# Tuning a nanobody against a loop-rich face of an immunity protein 45 domain

The surface this nanobody came to cover was mostly loop: the target's N-terminal stretch, a loop from the middle of the chain, and a segment near the C-terminus with a little strand and helix. The target was an immunity protein 45 domain-containing protein from Betaproteobacteria, possibly a single domain of it.

Target sequence: MKWGRLIDFPDEPLPRGTLLKFPAKYPFESIVVLMVCEQIGEKDKWLHGLVTITGHKAGINPLQLLPAESSYSRGSAALSRTWLVENWEHWCYPDCDVRDVLTRSPLAAEEL

Starting nanobody: EVQLVESGGGLVQAGGSLRLSCVASGITSSLDYMAWYRQPPGNERDWVATIFGEDEYYADSVKGRFTVSRDNAKNTLYLQMNSLEPEDTATYYCWDQYQGIWGQGTLVTVSS

Here is the predicted structure of the unmutated complex.
């Protein structure tokens, strides 16, 4: 119950720390998890990035910046779910159907 | 395990106000990432509002009319609903994003 589909509740934003899990294909692991990161933006130009947190790509390229249109609202610490669904192929992982992408809240310390 | 119990629903005329409460009980829980959803009669559940840390997010349909808040001393999440419209008629649910747990719901009926 902690994981839900990214495509559900399209108006609900994805705050910083949100995890995105999806199936991937060789040469990657069968499951990849990204984390929504808050970026320090110049006058609200860049608010979010995605960082891989699983497998041997974990931590690589933590400065992948999403365009300003990805923000739920100007200056917010949350990613627009609608934007992400519409732009999944271009900005994330085109070999996964966006309907197979799962999302959950940030990890709590007691889960570790 | 956290249990969530909503209350405060009822019948109200258009233009009126209600305050919904969601009391968290069981193990000590953080109210840092909580949300309100609603399910209109015969329709799917829709997102209403989220509190995440210091941030609040609102669906466009309720922005300016509804306010989410919390009282950590009472382990209670609130939804203040003002300027109610017949379209706000629904069963309202609170949701703990970290625990992945729904409350039982409280019915709000707004008459014209």
């Amino acid at each position: 119950m902690k994981w839900g589909r990214l495509i559900d509740f399209p108006d609900e934003p994805l705050p910083r720390g949100t995890l995105l899990k999806f199936p991937a294909k060789y040469p990657f692991e069968s499951i990849v998890v990204l984390m929504v990161c808050e970026q320090i933006g110049e006058k609200d130009k860049w608010l979010h990035g995605l960082v891989t947190i699983t497998g041997h790509k974990a931590g690589i390229n933590p400065l992948q910046l999403l365009p300003a249109e990805s923000s739920y609202s100007r200056g917010s610490a949350a990613l627009s779910r609608t934007w992400l669904v519409e732009n999944w192929e271009h900005w994330c992982y085109p070999d996964c159907d966006v309907r197979d992408v799962l999302t959950r809240s940030p990890l709590a310390a007691e889960e570790l | 395990e956290v249990q969530l119990v909503e209350s405060g629903g009822g019948l109200v005329q258009a233009g009126g106000s209600l305050r919904l409460s969601c009391v968290a009980s069981g193990i000590t829980s953080s109210l840092d990432y909580m949300a309100w959803y609603r399910q209109p009669p015969g329709n799917e559940r829709d997102w209403v509002a989220t509190i995440f840390g210091e941030d609040e997010y609102y669906a466009d349909s309720v922005k300016g009319r509804f306010t989410v808040s919390r009282d950590n001393a009472k382990n209670t999440l609130y939804l203040q609903m003002n300027s109610l419209e017949p379209e706000d008629t629904a069963t309202y649910y609170c949701w703990d994003q970290y625990q992945g747990i729904w409350g039982q719901g409280t019915l709000v009926t707004v008459s014209s």

Every structure here was predicted, and every verdict on binding was computed from those models rather than measured. Each variant was made from the template, meaning the best design up to that point. Mutations always refer to the nanobody, numbered sequentially rather than by an antibody scheme. The starting design could not be placed reliably on the target, so its residues had no assignable contacts.

## 1. Y33N and E54D

The first variant replaced a CDR1 tyrosine with asparagine and shortened an acidic side chain in CDR2. It underperformed in silico. Its placement was also uncertain, so neither mutation could be blamed on structural grounds.

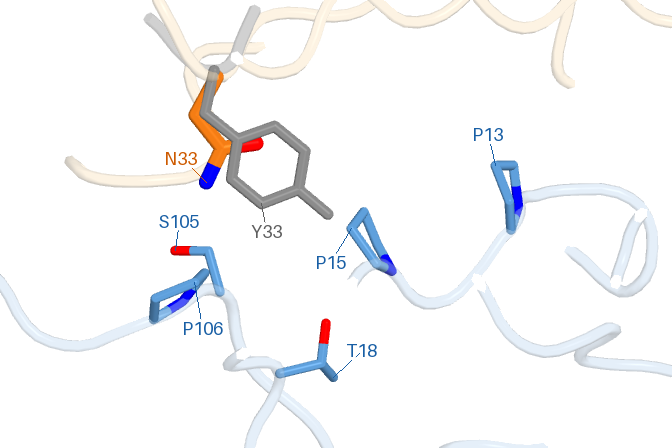
Y33N, with the old side chain in gray, the new one in orange, and target P13, P15, T18, S105 and P106 in blue. Here and below, any dashes link polar atoms that lie close in one sampled model; the description keeps to bonds found in a majority of the models.

## 2. Y33F

Y33F kept the CDR1 ring and removed only its hydroxyl. The variant was predicted to bind more weakly. A polar group may have been useful here, but no trustworthy pose supported that guess.

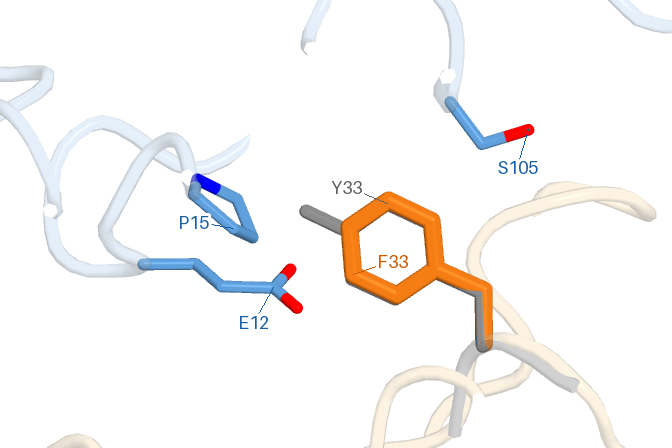
Y33F near target E12, P15 and S105, with the old binder overlaid on the new pose.

## 3. Y58H

In CDR2, Y58 became a smaller, more polar histidine. This was expected to hurt. The binding mode stayed unresolved, leaving no contacts to explain why.

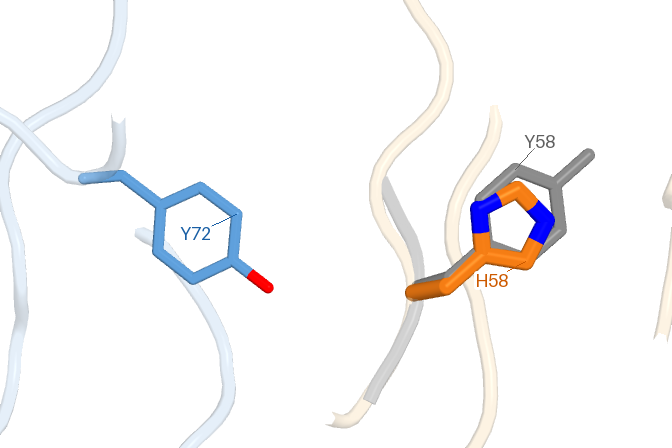
Y58H beside target Y72.

## 4. F52Q, Y57E and Y98F

Two CDR2 aromatics became polar or acidic, and a CDR3 tyrosine lost its hydroxyl. The combination underperformed in silico and gave no dependable complex. Losing aromatic surface was a possible cause, though the mutations could not be separated.

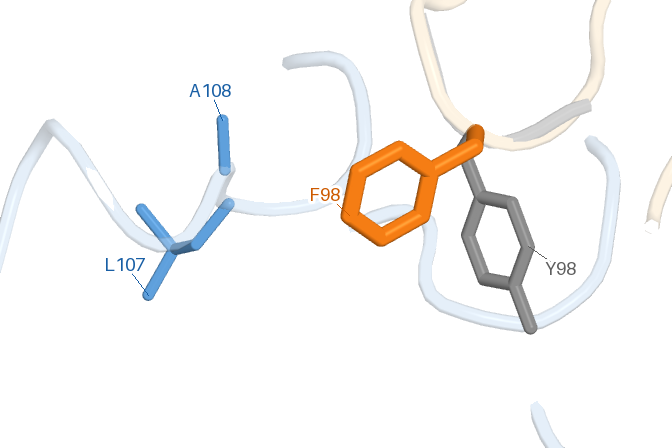
Y98F near target L107 and A108, with the old binder overlaid on the new pose.

## 5. Y57F and Q99D

This variant removed a hydroxyl in CDR2 and added a negative charge in CDR3. Predicted binding was weaker than the template's. The model was too uncertain to assign partners to either new residue.

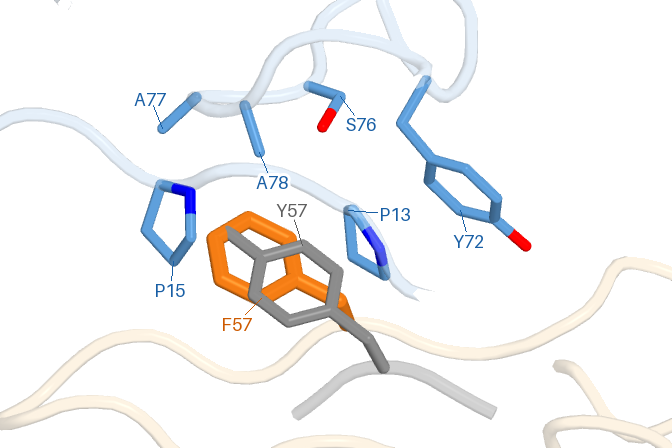
Y57F among target P13, P15, Y72, S76, A77 and A78.

## 6. F52V

The phenyl ring at CDR2 position 52 was cut down to a small, branched side chain. The mutation was expected to hurt. Valine is still hydrophobic, so size or shape may have mattered, although the nanobody again lacked a settled position.

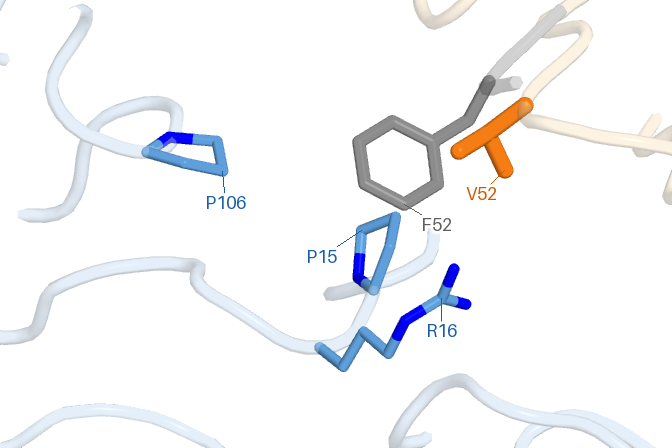
F52V with target P15, R16 and P106.

## 7. D55H

D55H exchanged a CDR2 carboxylate for a mostly neutral imidazole. It underperformed in silico, with no reliable contacts to interpret. The starting sequence remained the template.

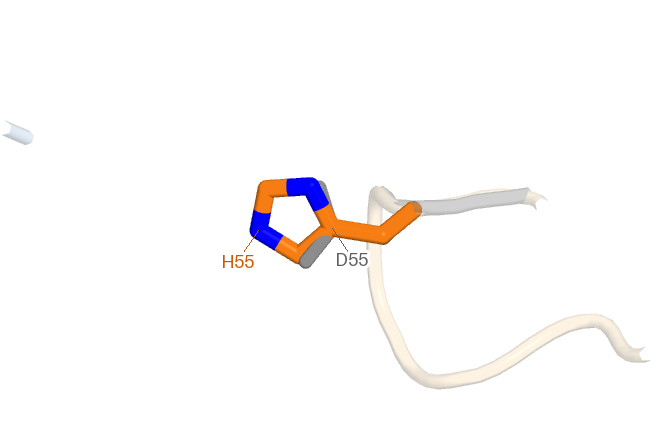
D55H, with the old binder overlaid on the new pose and no target residue near enough to draw.

## 8. Q97R, Q99D and G100R

Three neutral CDR3 residues, none with known partners, became two arginines and an aspartate. The variant was predicted to bind far more tightly and became the template.

The nanobody now had a well-defined pose. Its R97 formed a salt bridge with target E12 and lay against target F9, which R100 also contacted. D99 had no consistent partner. Arginine plausibly suited this patch because it can both pair with an acid and rest its long, flat-ended side chain against an aromatic ring. The gain, however, belonged to the three mutations together.

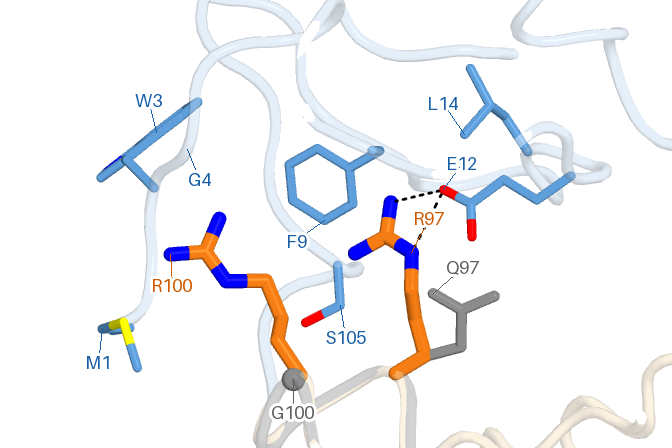
Q97R and G100R near target W3, F9, E12 and S105, with the old binder overlaid on the new pose.

## 9. Y57W

Y57 in CDR2, which rested against target P13 and A78, was enlarged to tryptophan. Predicted binding was essentially unchanged, and the template kept its tyrosine. W57 retained target A78, traded P13 for P15 and hydrogen-bonded to S76, so the gains and losses may have cancelled.

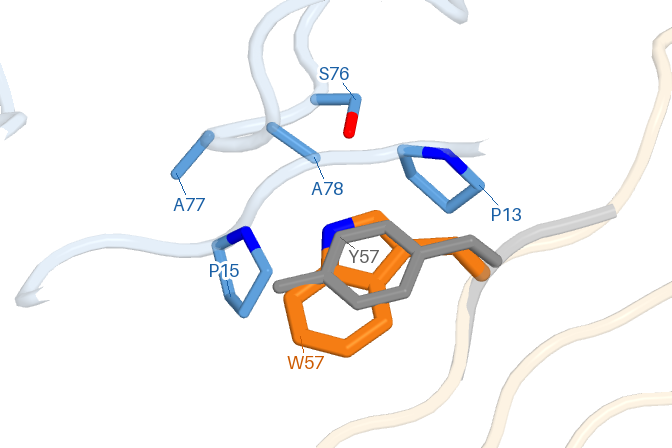
Y57W with target P13, P15, S76, A77 and A78.

## 10. T50A and R100G

T50 in CDR2 only grazed target P13, while R100 in CDR3 leaned on target F9. Trimming them to alanine and glycine was expected to hurt badly. The pose became unreliable. Loss of the arginine looked the likelier cause given its firmer contact, but this pair did not isolate it.

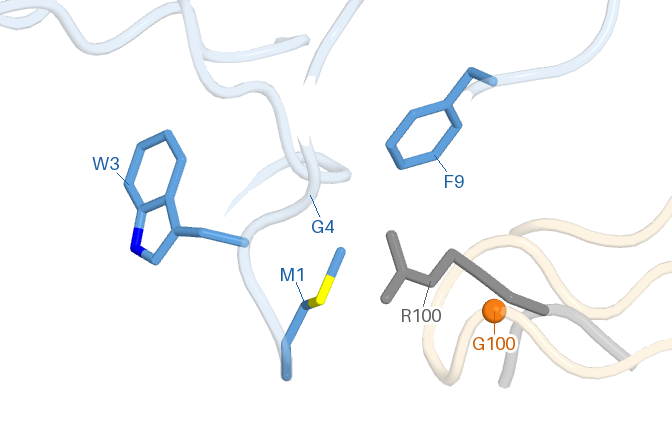
R100G near target M1, W3, G4 and F9.

## 11. F52E and R100N

F52 covered target P15 and P106, and R100 met target F9. With glutamate and asparagine in their places, the nanobody was predicted to bind far more weakly and lost its defined position. Proline rings pair well with aromatic faces, so a carboxylate was probably a poor substitute, and asparagine may have lacked the arginine's reach.

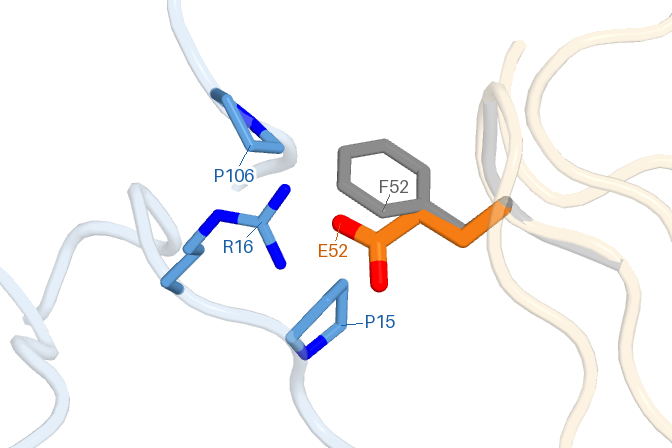
F52E near target P15, R16 and P106, with the variant overlaid on the earlier pose.

## 12. Y33L and Y98L

Leucine replaced both Y33, which contacted target P15 and S105, and Y98, which also touched target S105. The variant underperformed severely in silico. No credible pose remained. Leucine offers neither a flat ring nor a hydrogen-bonding group, and either loss could have mattered at this partly polar site.

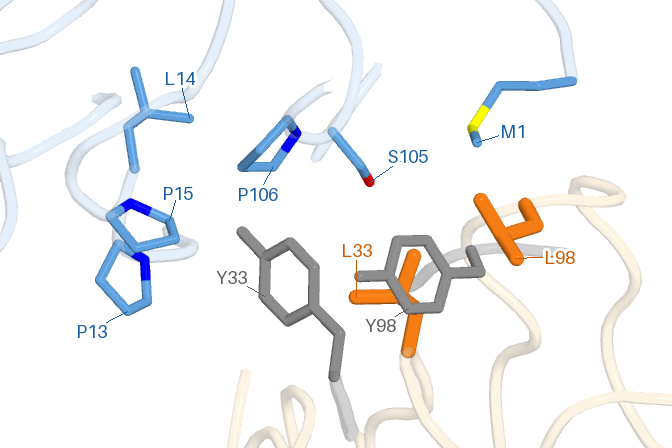
Y33L and Y98L with target M1, P13, L14, P15, S105 and P106.

## 13. Y58A and Y98I

Y58, in slight contact with target S73, became alanine, and Y98, against target S105, became isoleucine. Predicted binding fell sharply, and the placement became uncertain. This was consistent with position 98 disfavoring aliphatic side chains, but removing the ring at 58 could also have contributed.

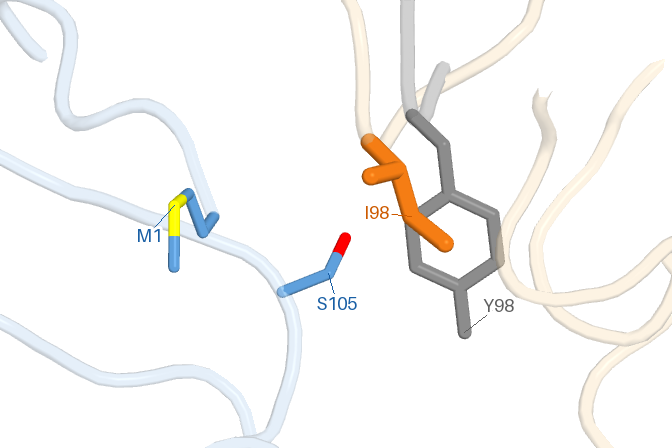
Y98I beside target M1 and S105.

## 14. F52K, R97L and Y98N

These mutations changed F52 over target P15 and P106, R97 at target F9 and E12, and Y98 at target S105. Together they were expected to hurt greatly. The complex could no longer be modelled with confidence. Leucine could not have kept the salt bridge, and two aromatic rings went with it, so several causes were plausible.

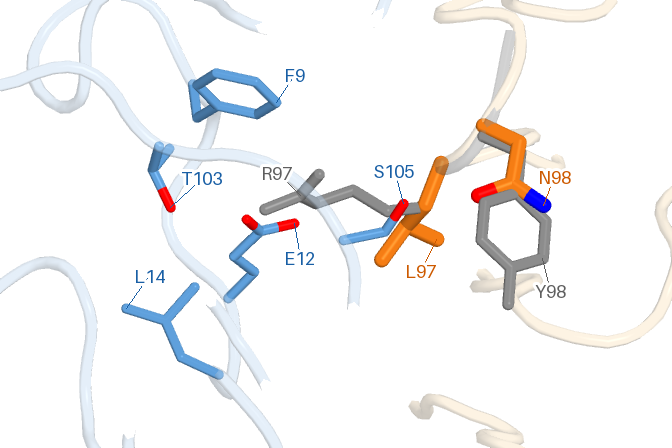
R97L and Y98N near target F9, E12, L14, T103 and S105, with the variant overlaid on the earlier pose.

## 15. E54D and D99R

Neither E54 in CDR2 nor D99 in CDR3 had a persistent target partner. Shortening one and reversing the other's charge gave much weaker predicted binding and an unresolved pose. The contacts did not explain this. One possibility was that another arginine between R97 and R100 crowded CDR3 with positive charge.

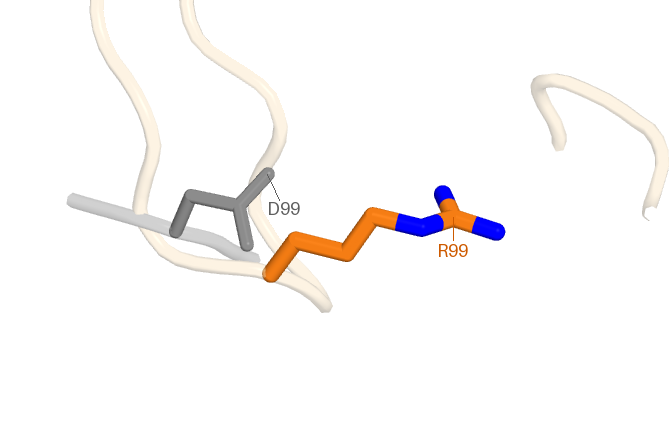
D99R, with no target residue near enough to draw.

## 16. Y33N and Y57W

Y33, against target P15 and S105, shrank to asparagine, while Y57, against target P13 and A78, grew to tryptophan. The pair outperformed the template in silico and was carried forward.

The pose shifted. N33 hydrogen-bonded to target S105, and W57 settled among target P13, P15, Y72 and A78 with a hydrogen bond to S76. Framework Y37 exchanged a hydrogen bond to the target D11 backbone for one to E12. Binder W47 also gained contact with target E12, and Y58 made a backbone hydrogen bond to target Y72. In return, binder W95 left target P10, and R97 left target F9.

Y57W alone had been neutral on this template, and Y33N had underperformed alongside E54D in the starting design. The benefit therefore seemed to depend on context, perhaps because a smaller residue at 33 allowed a shift that seated the indole better.

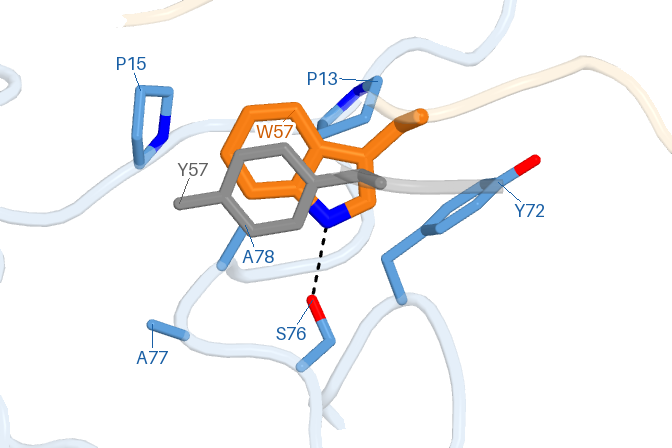
Y57W among target P13, P15, Y72, S76, A77 and A78.

## 17. T50N and A59F

In CDR2, T50 brushed target E12 and A59 brushed target Y72. Replacing them with asparagine and phenylalanine was expected to hurt substantially. The variant had no reliable pose. Light contact need not mean spare room, and either larger side chain might have disturbed the fit.

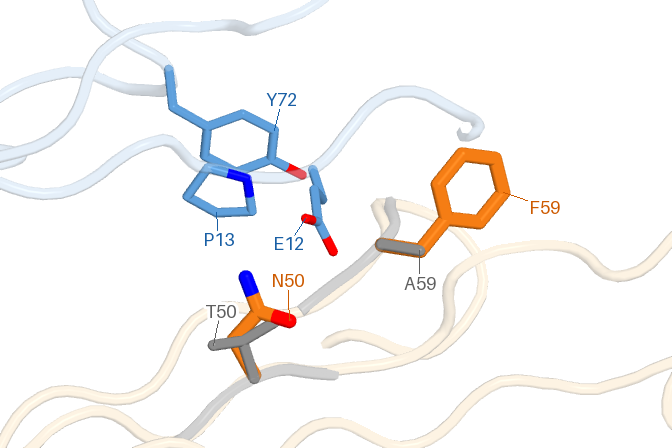
T50N and A59F near target E12, P13 and Y72, with the variant overlaid on the earlier pose.

## 18. Y58W

Y58, whose link to target Y72 was a backbone hydrogen bond, became tryptophan. The mutation was expected to help, and this variant became the template.

W58 kept the same bond, and binder T50 now packed against target E12. The indole gained no target contact of its own, so the effect was probably indirect. A large ring may have supported CDR2, which would also fit the poorer results of the variants carrying histidine or alanine here.

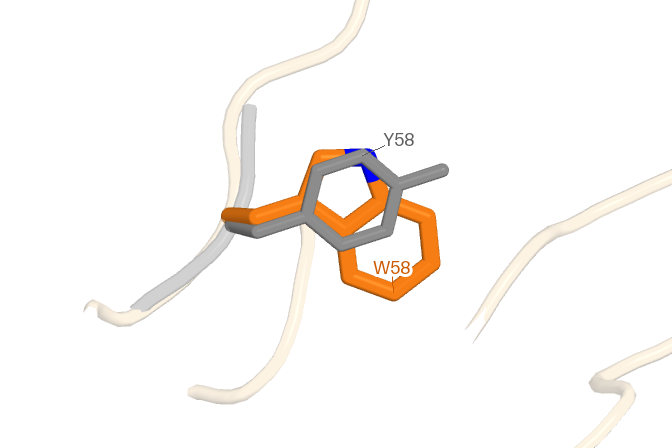
Y58W, with no target residue near enough to draw.

## 19. R100G

R100, which by now lay against target K2 and W3, was returned to glycine. The variant was predicted to bind far more weakly and was dropped.

G100 only skimmed target M1, and a new backbone-to-backbone hydrogen bond between binder D99 and target M1 did not compensate. This single mutation isolated the importance of R100. The arginine probably held CDR3 against the target's N-terminus, and glycine may also have loosened the loop.

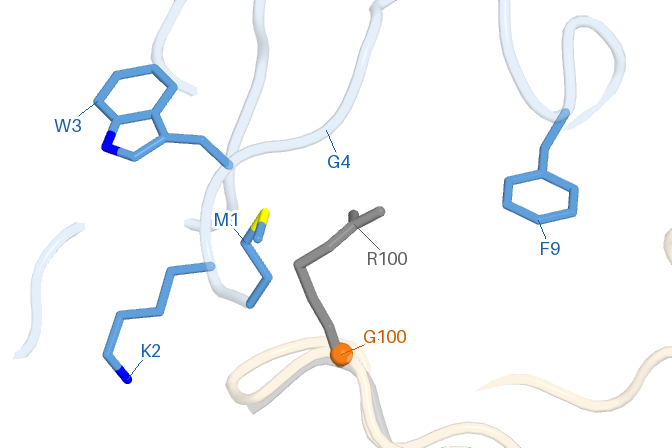
R100G with target M1, K2, W3, G4 and F9.

## The best design and what this target wanted

The best design was variant 18, carrying Y33N, Y57W, Y58W, Q97R, Q99D and G100R. It far outperformed the start in silico and had a confidently modelled interface.

Final nanobody: EVQLVESGGGLVQAGGSLRLSCVASGITSSLDNMAWYRQPPGNERDWVATIFGEDEWWADSVKGRFTVSRDNAKNTLYLQMNSLEPEDTATYYCWDRYDRIWGQGTLVTVSS

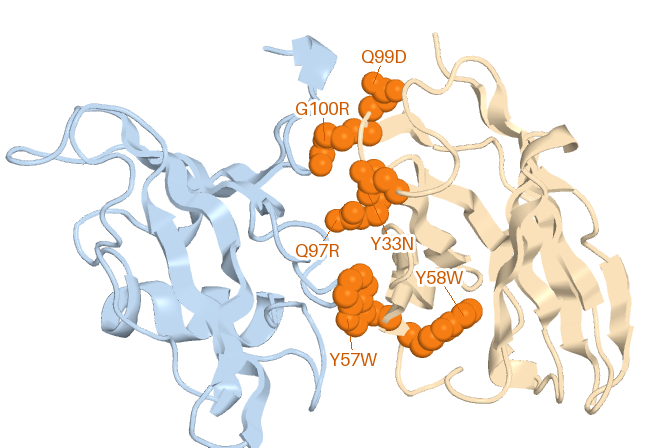
The final complex, with the target in pale blue, the binder in pale orange and the side chains that differ from the start as orange spheres.

In CDR3, the predictions favored long, charged side chains around a tyrosine. R97 formed a salt bridge with target E12, D99 formed one with target K2, and R100 covered target K2 and W3. Y98 contacted target K2 and A108 and hydrogen-bonded to E111. Of these four, only R100 was tested alone.

In CDR2, they favored aromatic rings over the target's prolines: F52 against P15, R16 and P106, and W57 against P13, P15, Y72 and A78. W57 paid off only together with the small, polar N33 in CDR1, which bonded to target S105. Tryptophan was preferred at 58, T50 hydrogen-bonded to target E12, and the acidic D55 paired with target R16. Framework aromatics, never mutated, completed the interface, with Y37, W95 and W102 around target F9 and W47 across target D11, E12, P13 and Y72.

The predictions argued most directly against removing the side chain at 100. They also disfavored small or charged residues at 52 and, on evidence from combined mutations only, replacing R97 or Y98, reversing the charge at 99, or enlarging 50 and 59.